# Side-chain chemistry of a minibinder against UBC9

A protein surface that mixes hydrophobic patches with charged side chains poses two problems at once. A binder has to fit the nonpolar parts closely, and it has to compensate any polar group that it pulls away from water. This site on UBC9, the SUMO-conjugating enzyme, here from the fungal group leotiomyceta, is such a surface, and its partner is a helical minibinder of 91 residues. Every structure and outcome below is computed rather than measured.

Target sequence: MSLSQDRIMEELRKWRKKPLFGFYARPYRNRQGVRDMKKWECGIPGKAGTMWEGGLFKLTMTFPEEYPTKPPKCKFDPPLFHPNVFPKTGTVCLSILKEDESWSAGFSIKEILLGIQELLDNPNPESPAQDKPYHLLKKDPAAYRKRIRRVVKENPFIQE

Starting binder: MSKEEQLYANLDRLLSKGKLDKAADFILRGIQMSKDGKKFVKEAKKIIKKNAKKMSDKNWKKFVKALKKSLKDEYEHDPKEAKRLEKTLLG

Backbone model:
């Protein structure tokens, strides 16, 4: 079992012992039922009191072989309408997910998911990844809020 | 409706509509997503028991098989917990 696989197993055990209310996180299984310990399916709820409230946003977390030295890649699936999310891949642009910025090998999966949840309602204007939500937020915040409420309706907490 | 109430209502809906694989998977997600996983398991047991009275023997066996598979997959590295949850939910 590799060093990355040992750390992933430790994170899974810690997550299951005390999961975050409203969140889920677990290893992905394809249609054939084959489990991939290095790819997790996660659900991030919109924070209460924000325009994101009532939503549950599906995210994949992919662990590189160098994890935890290198951060996992986190992608909203499907790509989320958000200034700091790349439109084609859904990749989350966040300093704690960048090896050369604020990533720390000590970050738990909980800390990563909480950081992404916080990013939803606290977009970083200095790191735009998607033009349309970035420009809408700058030019017409009311229209931005209305569009996010539509995103929430499309991603309800209870998903069929 | 609170998040907890939504979780319980959805489990009941999935079981009553015969979405048995989805119901089994949803139990695993609900344990994580609830405020108190032990309480969720206790309430899920009640919902399963209520729906079991309305199921054919064939559908009950399908649900039990789906739940055992979901627990085994989720708790592959903790088979003792998988068996504990199975006994609690189906007991």
């Amino acid at each position: 079992m590799s060093l990355s696989q040992d750390r992933i197993m430790e994170e899974l055990r810690k997550w299951r012992k005390k999961p975050l209310f409203g969140f889920y996180a677990r290893p992905y299984r394809n249609r054939q039922g084959v489990r991939d310990m290095k790819k997790w399916e996660c659900g991030i709820p919109g924070k209460a009191g924000t325009m994101w409230e009532g939503g549950l946003f599906k995210l994949t977390m992919t662990f590189p072989e160098e994890y935890p030295t290198k951060p996992p890649k986190c992608k909203f699936d499907p790509p989320l309408f958000h200034p700091n999310v790349f439109p084609k891949t859904g990749t989350v642009c966040l300093s704690i997910l960048k090896e050369d910025e604020s990533w720390s090998a000590g970050f738990s999966i909980k800390e990563i998911l909480l950081g992404i949840q916080e990013l939803l309602d606290n977009p970083n204007p200095e790191s735009p990844a998607q033009d349309k939500p970035y420009h809408l937020l700058k030019k017409d915040p009311a229209a931005y809020r209305k569009r996010i409420r539509r995103v929430v309706k499309e991603n309800p907490f209870i998903q069929e | 409706m609170s998040k907890e109430e939504q979780l319980y209502a959805n489990l009941d809906r999935l079981l009553s509509k015969g979405k048995l694989d989805k119901a089994a998977d949803f139990i695993l997600r609900g344990i994580q997503m609830s405020k108190d996983g032990k309480k969720f398991v206790k309430e899920a047991k009640k919902i399963i028991k209520k729906n079991a009275k309305k199921m054919s023997d064939k559908n009950w066996k399908k649900f039990v098989k789906a739940l055992k598979k979901s627990l085994k997959d989720e708790y592959e590295h903790d088979p003792k917990e998988a068996k504990r949850l199975e006994k609690t939910l189906l007991g």

Each trial makes one change to the parent sequence, meaning the best design so far, and is judged against it.

## Trial 1: D25V

Binder D25, on helix 2, forms a salt bridge with target R26. Given D25V, binding is predicted to drop sharply. No reliable bound arrangement emerges, and the parent sequence stays. Valine cannot pair with arginine, and its β-branched side chain suits helices poorly, so either property may contribute.

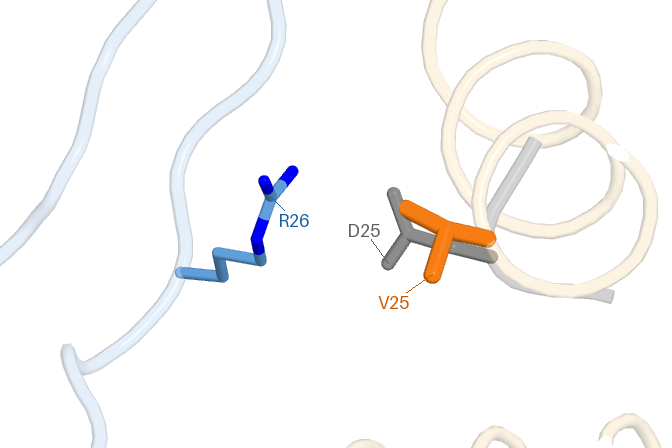
D25V beside target R26, with the old side chain in gray, the new one in orange and target residues in blue. Each close-up shows one of several predicted models, with close polar atoms joined by dashes; the discussion ignores those that don't recur across predictions.

## Trial 2: M33F

M33, on binder helix 2, lies against target G22, Y24, L56 and F157, and shares a backbone hydrogen bond with G22. Once phenylalanine replaces it, the binder is expected to bind far more loosely, so M33 stays. The variant cannot be placed with confidence. A rigid ring probably fails to fit where flexible methionine can.

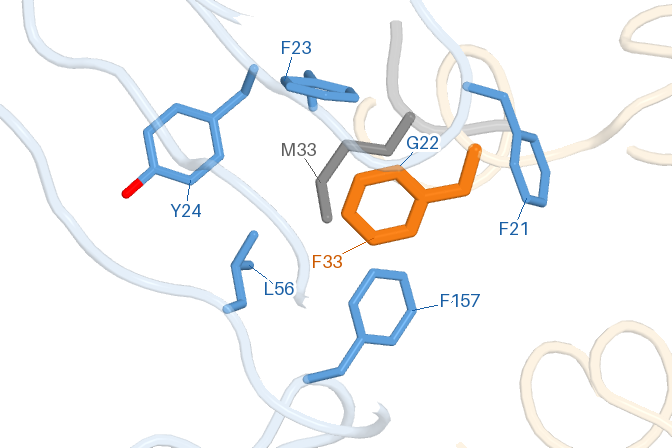
M33F among target F21, G22, F23, Y24, L56 and F157.

## Trial 3: D25I

Isoleucine now replaces the binder aspartate that pairs with target R26. As for predicted binding, it is much weaker, with no dependable pose, and D25 is retained. Isoleucine offers more nonpolar surface than valine but is likewise uncharged and β-branched, which suggests that extra bulk cannot stand in for the salt bridge.

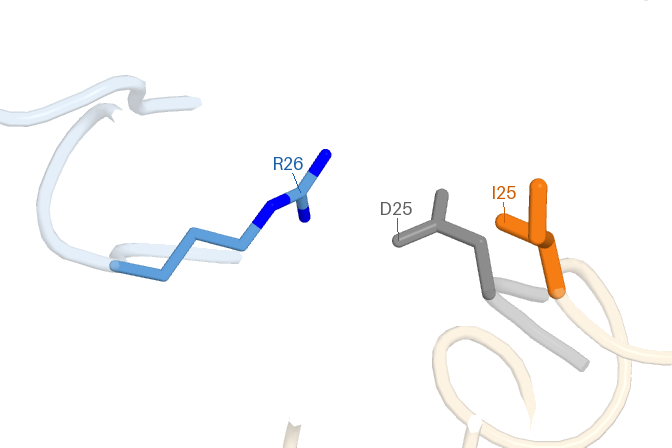
D25I beside target R26.

## Trial 4: Y75I

Y75, on binder helix 4, only grazes target R16. Y75I is likely a large setback for predicted binding and is left behind. The complex becomes uncertain, which so slight a contact does not explain. The tyrosine may help support the binder's own fold.

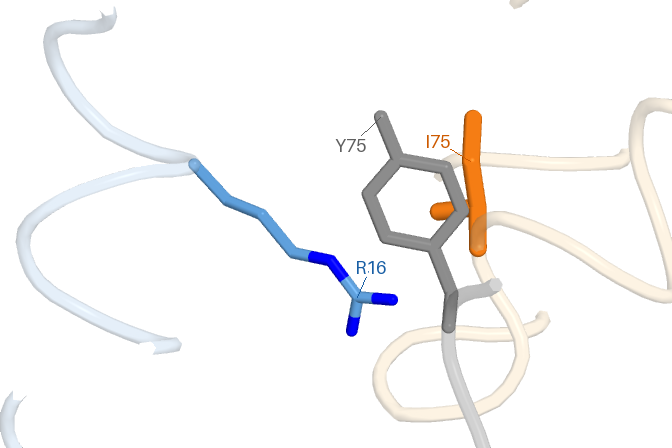
Y75I near target R16.

## Trial 5: L7G

L7, on binder helix 1, rests against target F157. With glycine there, modelled binding falls steeply, and L7 is kept. No convincing pose remains. Glycine removes the hydrophobic side chain and makes the backbone more flexible, so both the contact and the helix may suffer.

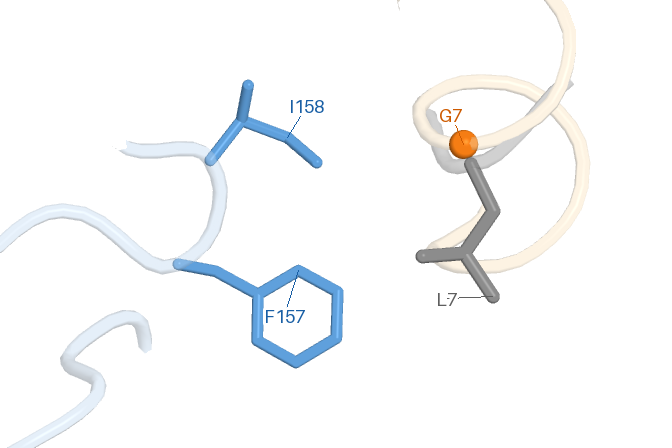
L7G laid onto the parent's pose, with target F157 and I158.

## Trial 6: E74W

E74, on binder helix 4, meets target R16 through packing, a salt bridge and a backbone hydrogen bond. Once tryptophan takes its place, the binder is predicted to bind about as before, and the change is not carried forward.

W74 keeps the backbone bond and leans on target R26, while binder H77 gains contact with target M37. Binder R29 loses its packing against target R26, and binder D73 loses its backbone bond to target R29. The gains and losses appear to cancel.

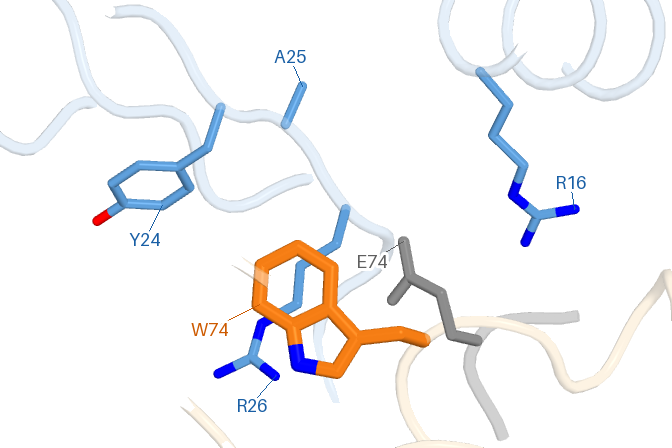
E74W with target R16, Y24, A25 and R26.

## Trial 7: Q32L

Q32, on binder helix 2, hydrogen-bonds to target W15 and the backbone of target A25, while touching target P19 and Y24. For the leucine variant, the prediction is far looser binding with no trustworthy pose, so Q32 stays. Leucine is similar in size but lacks the amide, and probably leaves those polar partners unsatisfied.

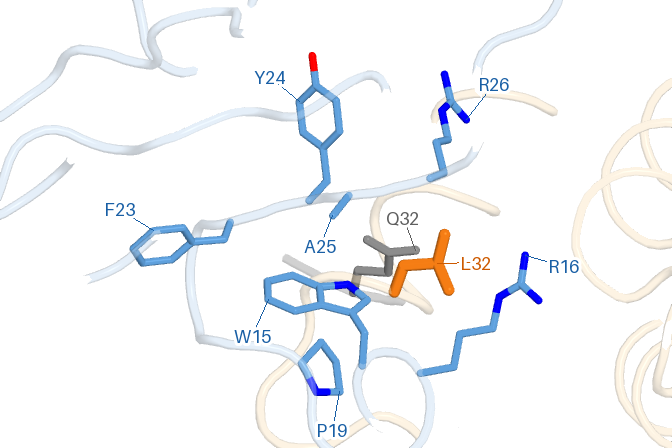
Q32L laid onto the parent's pose, with target residues including W15, P19, Y24 and A25.

## Trial 8: Q32N

Asparagine keeps the amide that binder Q32 offers to target W15 and A25, on a chain one carbon shorter. Q32N is likely a major setback in computed binding and is set aside. Its placement is uncertain. Together, the two substitutions suggest that this position needs both an amide and enough reach to deliver it.

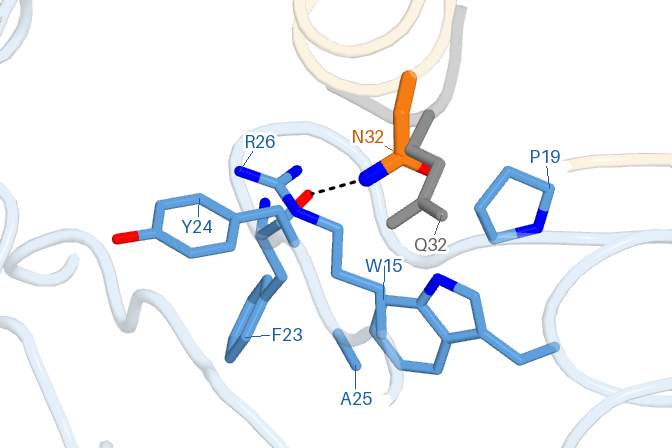
Q32N with target W15, P19, F23, Y24, A25 and R26.

## Trial 9: E74K

This change reverses the charge of binder E74, the salt-bridge partner of target R16. Given E74K, predicted binding drops heavily, no clear pose survives, and E74 remains. Tryptophan gives up the same bridge at no net cost, so the likelier problem is a positive charge placed near target R16 and R26.

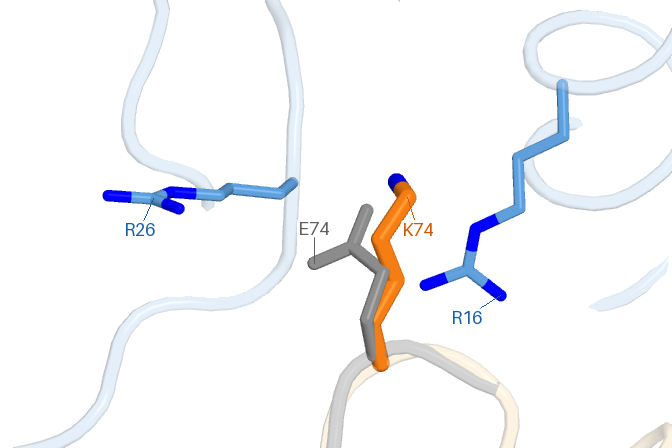
E74K laid onto the parent's pose, with target R16 and R26.

## Trial 10: K3W

K3, on binder helix 1, lies against target F21 and F157. Once it becomes tryptophan, the binder is expected to hold the target far more loosely, so K3 is kept. The bound geometry is unreliable. Lysine's slender hydrocarbon stem can run along aromatic rings, and a broad indole may not fit the same space.

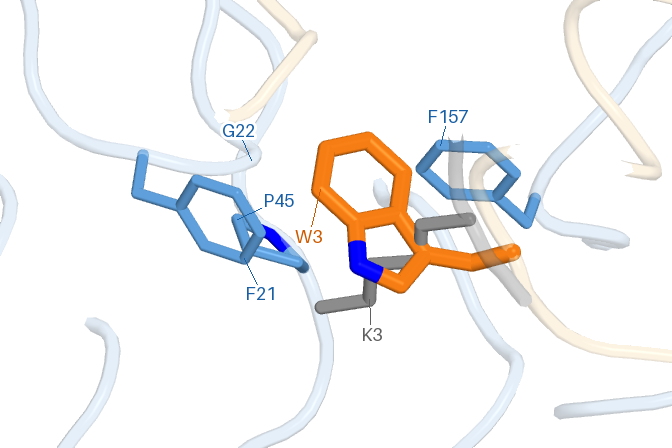
K3W with target F21, G22, P45 and F157.

## Trial 11: R29A

Binder R29, on helix 2, contacts target Y24 and R26, despite sharing the latter's positive charge. With alanine here, modelled binding is much weaker and no pose is credible, so the arginine stays. Its packing seems to be worth more than any relief from repulsion. Nearby like charges are not automatically a flaw.

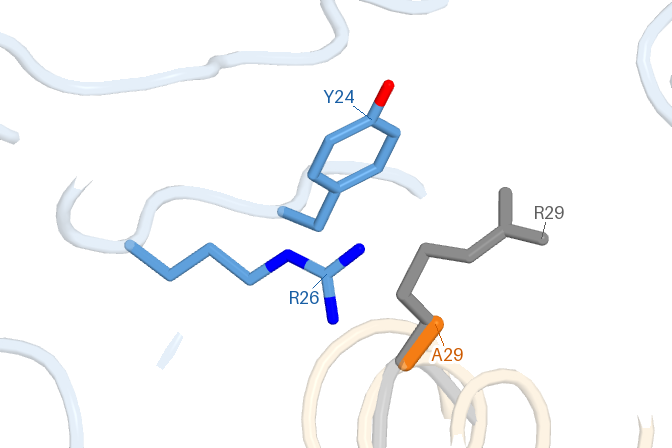
Binder R29A laid onto the parent's pose, with target Y24 and R26.

## Trial 12: Y75E

Glutamate puts a negative charge where binder Y75 brushes target R16. Y75E is likely a severe setback for predicted binding, and Y75 is retained. There is no dependable complex in which to look for a salt bridge. Both an aliphatic and an acidic replacement fare badly, hinting at a structural role for the ring that the target contacts do not reveal.

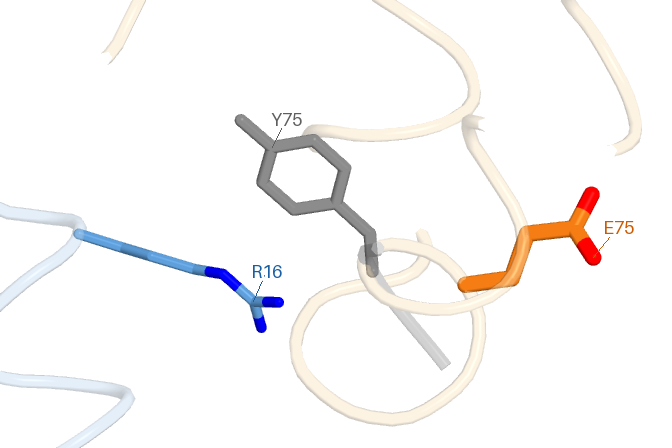
Y75E laid onto the parent's pose, with target R16.

## Trial 13: S70D

S70, on binder helix 4, has no consistent contact with the target. Given S70D, predicted binding rises, and this variant becomes the parent sequence.

D70 forms a salt bridge with target R29. Binder E74 also gains packing against target R26, while binder D73 loses its backbone bond to target R29. The gain probably comes from giving an unused position a charge that complements the nearby arginine.

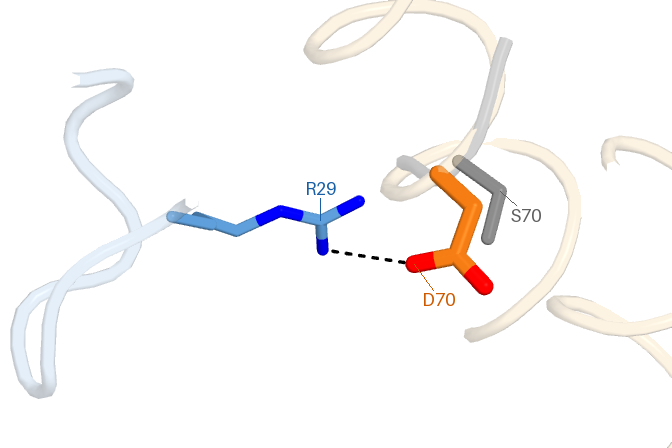
S70D beside target R29.

## Trial 14: H77F

H77, in the binder loop after helix 4, touches target M9. Once phenylalanine is substituted, the binder is predicted to bind much as before, so H77 stays. F77 contacts both M9 and M37 of the target, but the added hydrophobic contact apparently brings little net benefit.

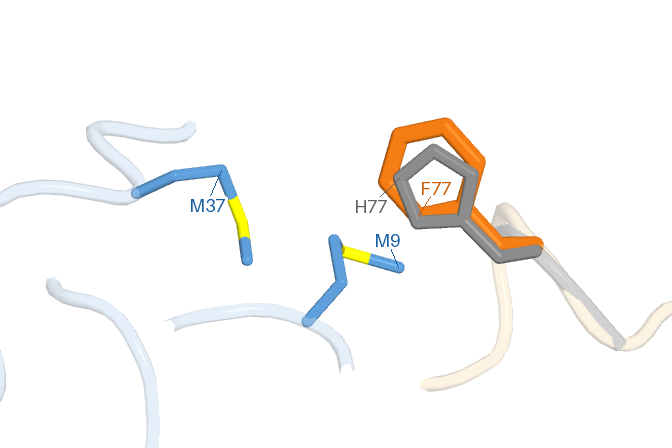
H77F with target M9 and M37.

## Trial 15: D73T

D73, on binder helix 4, lies against target R29 and forms a salt bridge with it. For D73T, the prediction is tighter binding, and the change joins S70D in the parent sequence.

T73 instead contacts target R35 and makes a backbone hydrogen bond to it. With binder D70 already paired to target R29, a second aspartate one turn away may be redundant, and threonine may let this segment settle more comfortably.

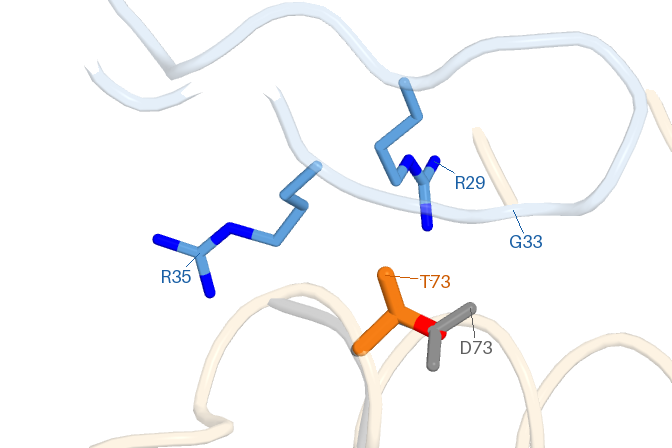
D73T with target R29, G33 and R35.

## Trial 16: K17R

K17, on binder helix 1, makes no lasting target contact, and arginine preserves its charge. K17R is likely a wash for predicted binding and is not kept. R17 only skims target E160, the last residue of the chain, which may be too mobile to provide an anchor.

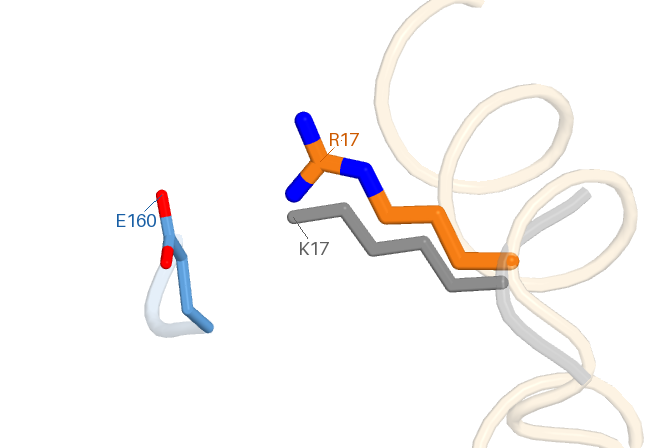
K17R near target E160.

## Trial 17: E76A

Binder loop residue E76 forms salt bridges with target R29 and R35 in the starting design, but in the current parent sequence it just brushes R35. Given E76A, computed binding stays level, and E76 remains. A76 makes the same faint contact, and binder D70 gains packing against target R29. The glutamate seems dispensable in this background.

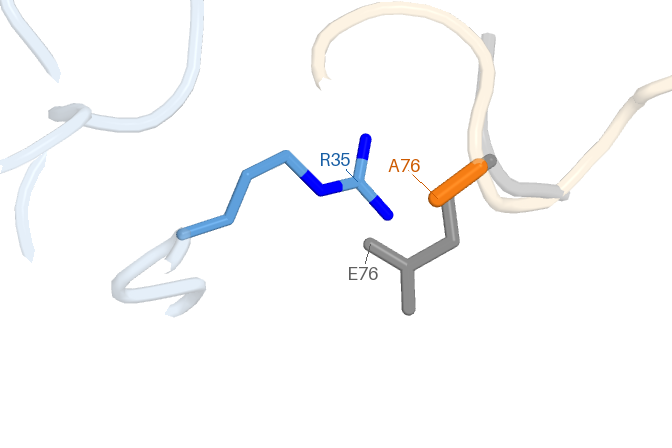
E76A near target R35.

## Trial 18: H77D

Aspartate replaces the binder histidine that rests on target M9. Once this change is made, the binder is predicted to bind more tightly, and H77D enters the parent sequence.

D77 keeps the M9 contact and forms salt bridges with target R16 and R35. Binder E74 switches its bridge from target R16 to target R29, binder D70 gains packing on that same R29, and binder R13 loses contact with target E160. Since phenylalanine makes little difference here, charge pairing is the likely source of the gain.

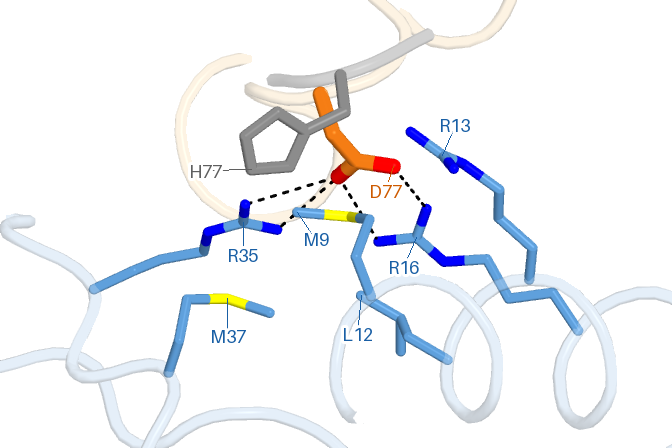
H77D with target M9, L12, R13, R16, R35 and M37.

## The design with S70D, D73T and H77D

The best design overall carries these three changes, and its predicted binding is far better than that of the start, with a confidently modelled interface.

Final binder: MSKEEQLYANLDRLLSKGKLDKAADFILRGIQMSKDGKKFVKEAKKIIKKNAKKMSDKNWKKFVKALKKDLKTEYEDDPKEAKRLEKTLLG

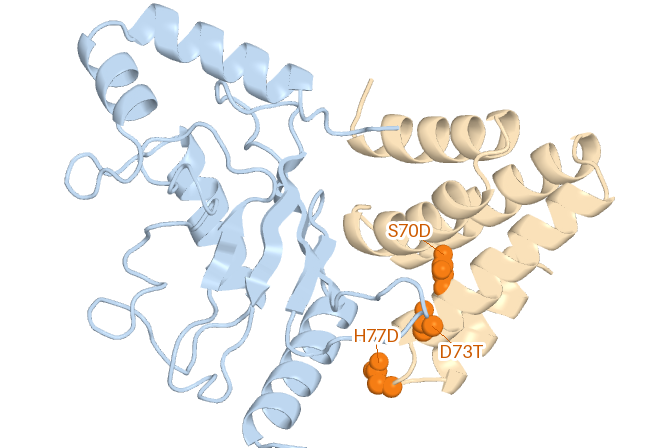
The whole final complex, with the target in pale blue, the binder in pale orange and the side chains changed by S70D, D73T and H77D as orange spheres.

## What this target wants from a binder

The predictions favor a close fit from helices 1 and 2. Binder K3, L7 and M33 supply nonaromatic side chains that lie against target F157 and its neighbours. Position 32 favors glutamine's full-length amide for target W15 and the A25 backbone, and position 29 favors a long side chain against target Y24 and R26.

They also favor well-placed acids facing the target's arginines. In the final model, binder D25 and E74 pair with target R26 and R29, binder D70 with target R29, and binder D77 with target R16 and R35. Placement seems to matter more than total charge: with D70 present, threonine outperforms aspartate at 73, and alanine can then replace E76.

The changes to avoid in the binder are bulky rings at 3 and 33, truncation at 7 and 29, a shorter or nonpolar side chain at 32, branched hydrophobic residues at 25 and a positive charge at 74. The predictions also favor keeping Y75, although its modest contact with target R16 does not explain why.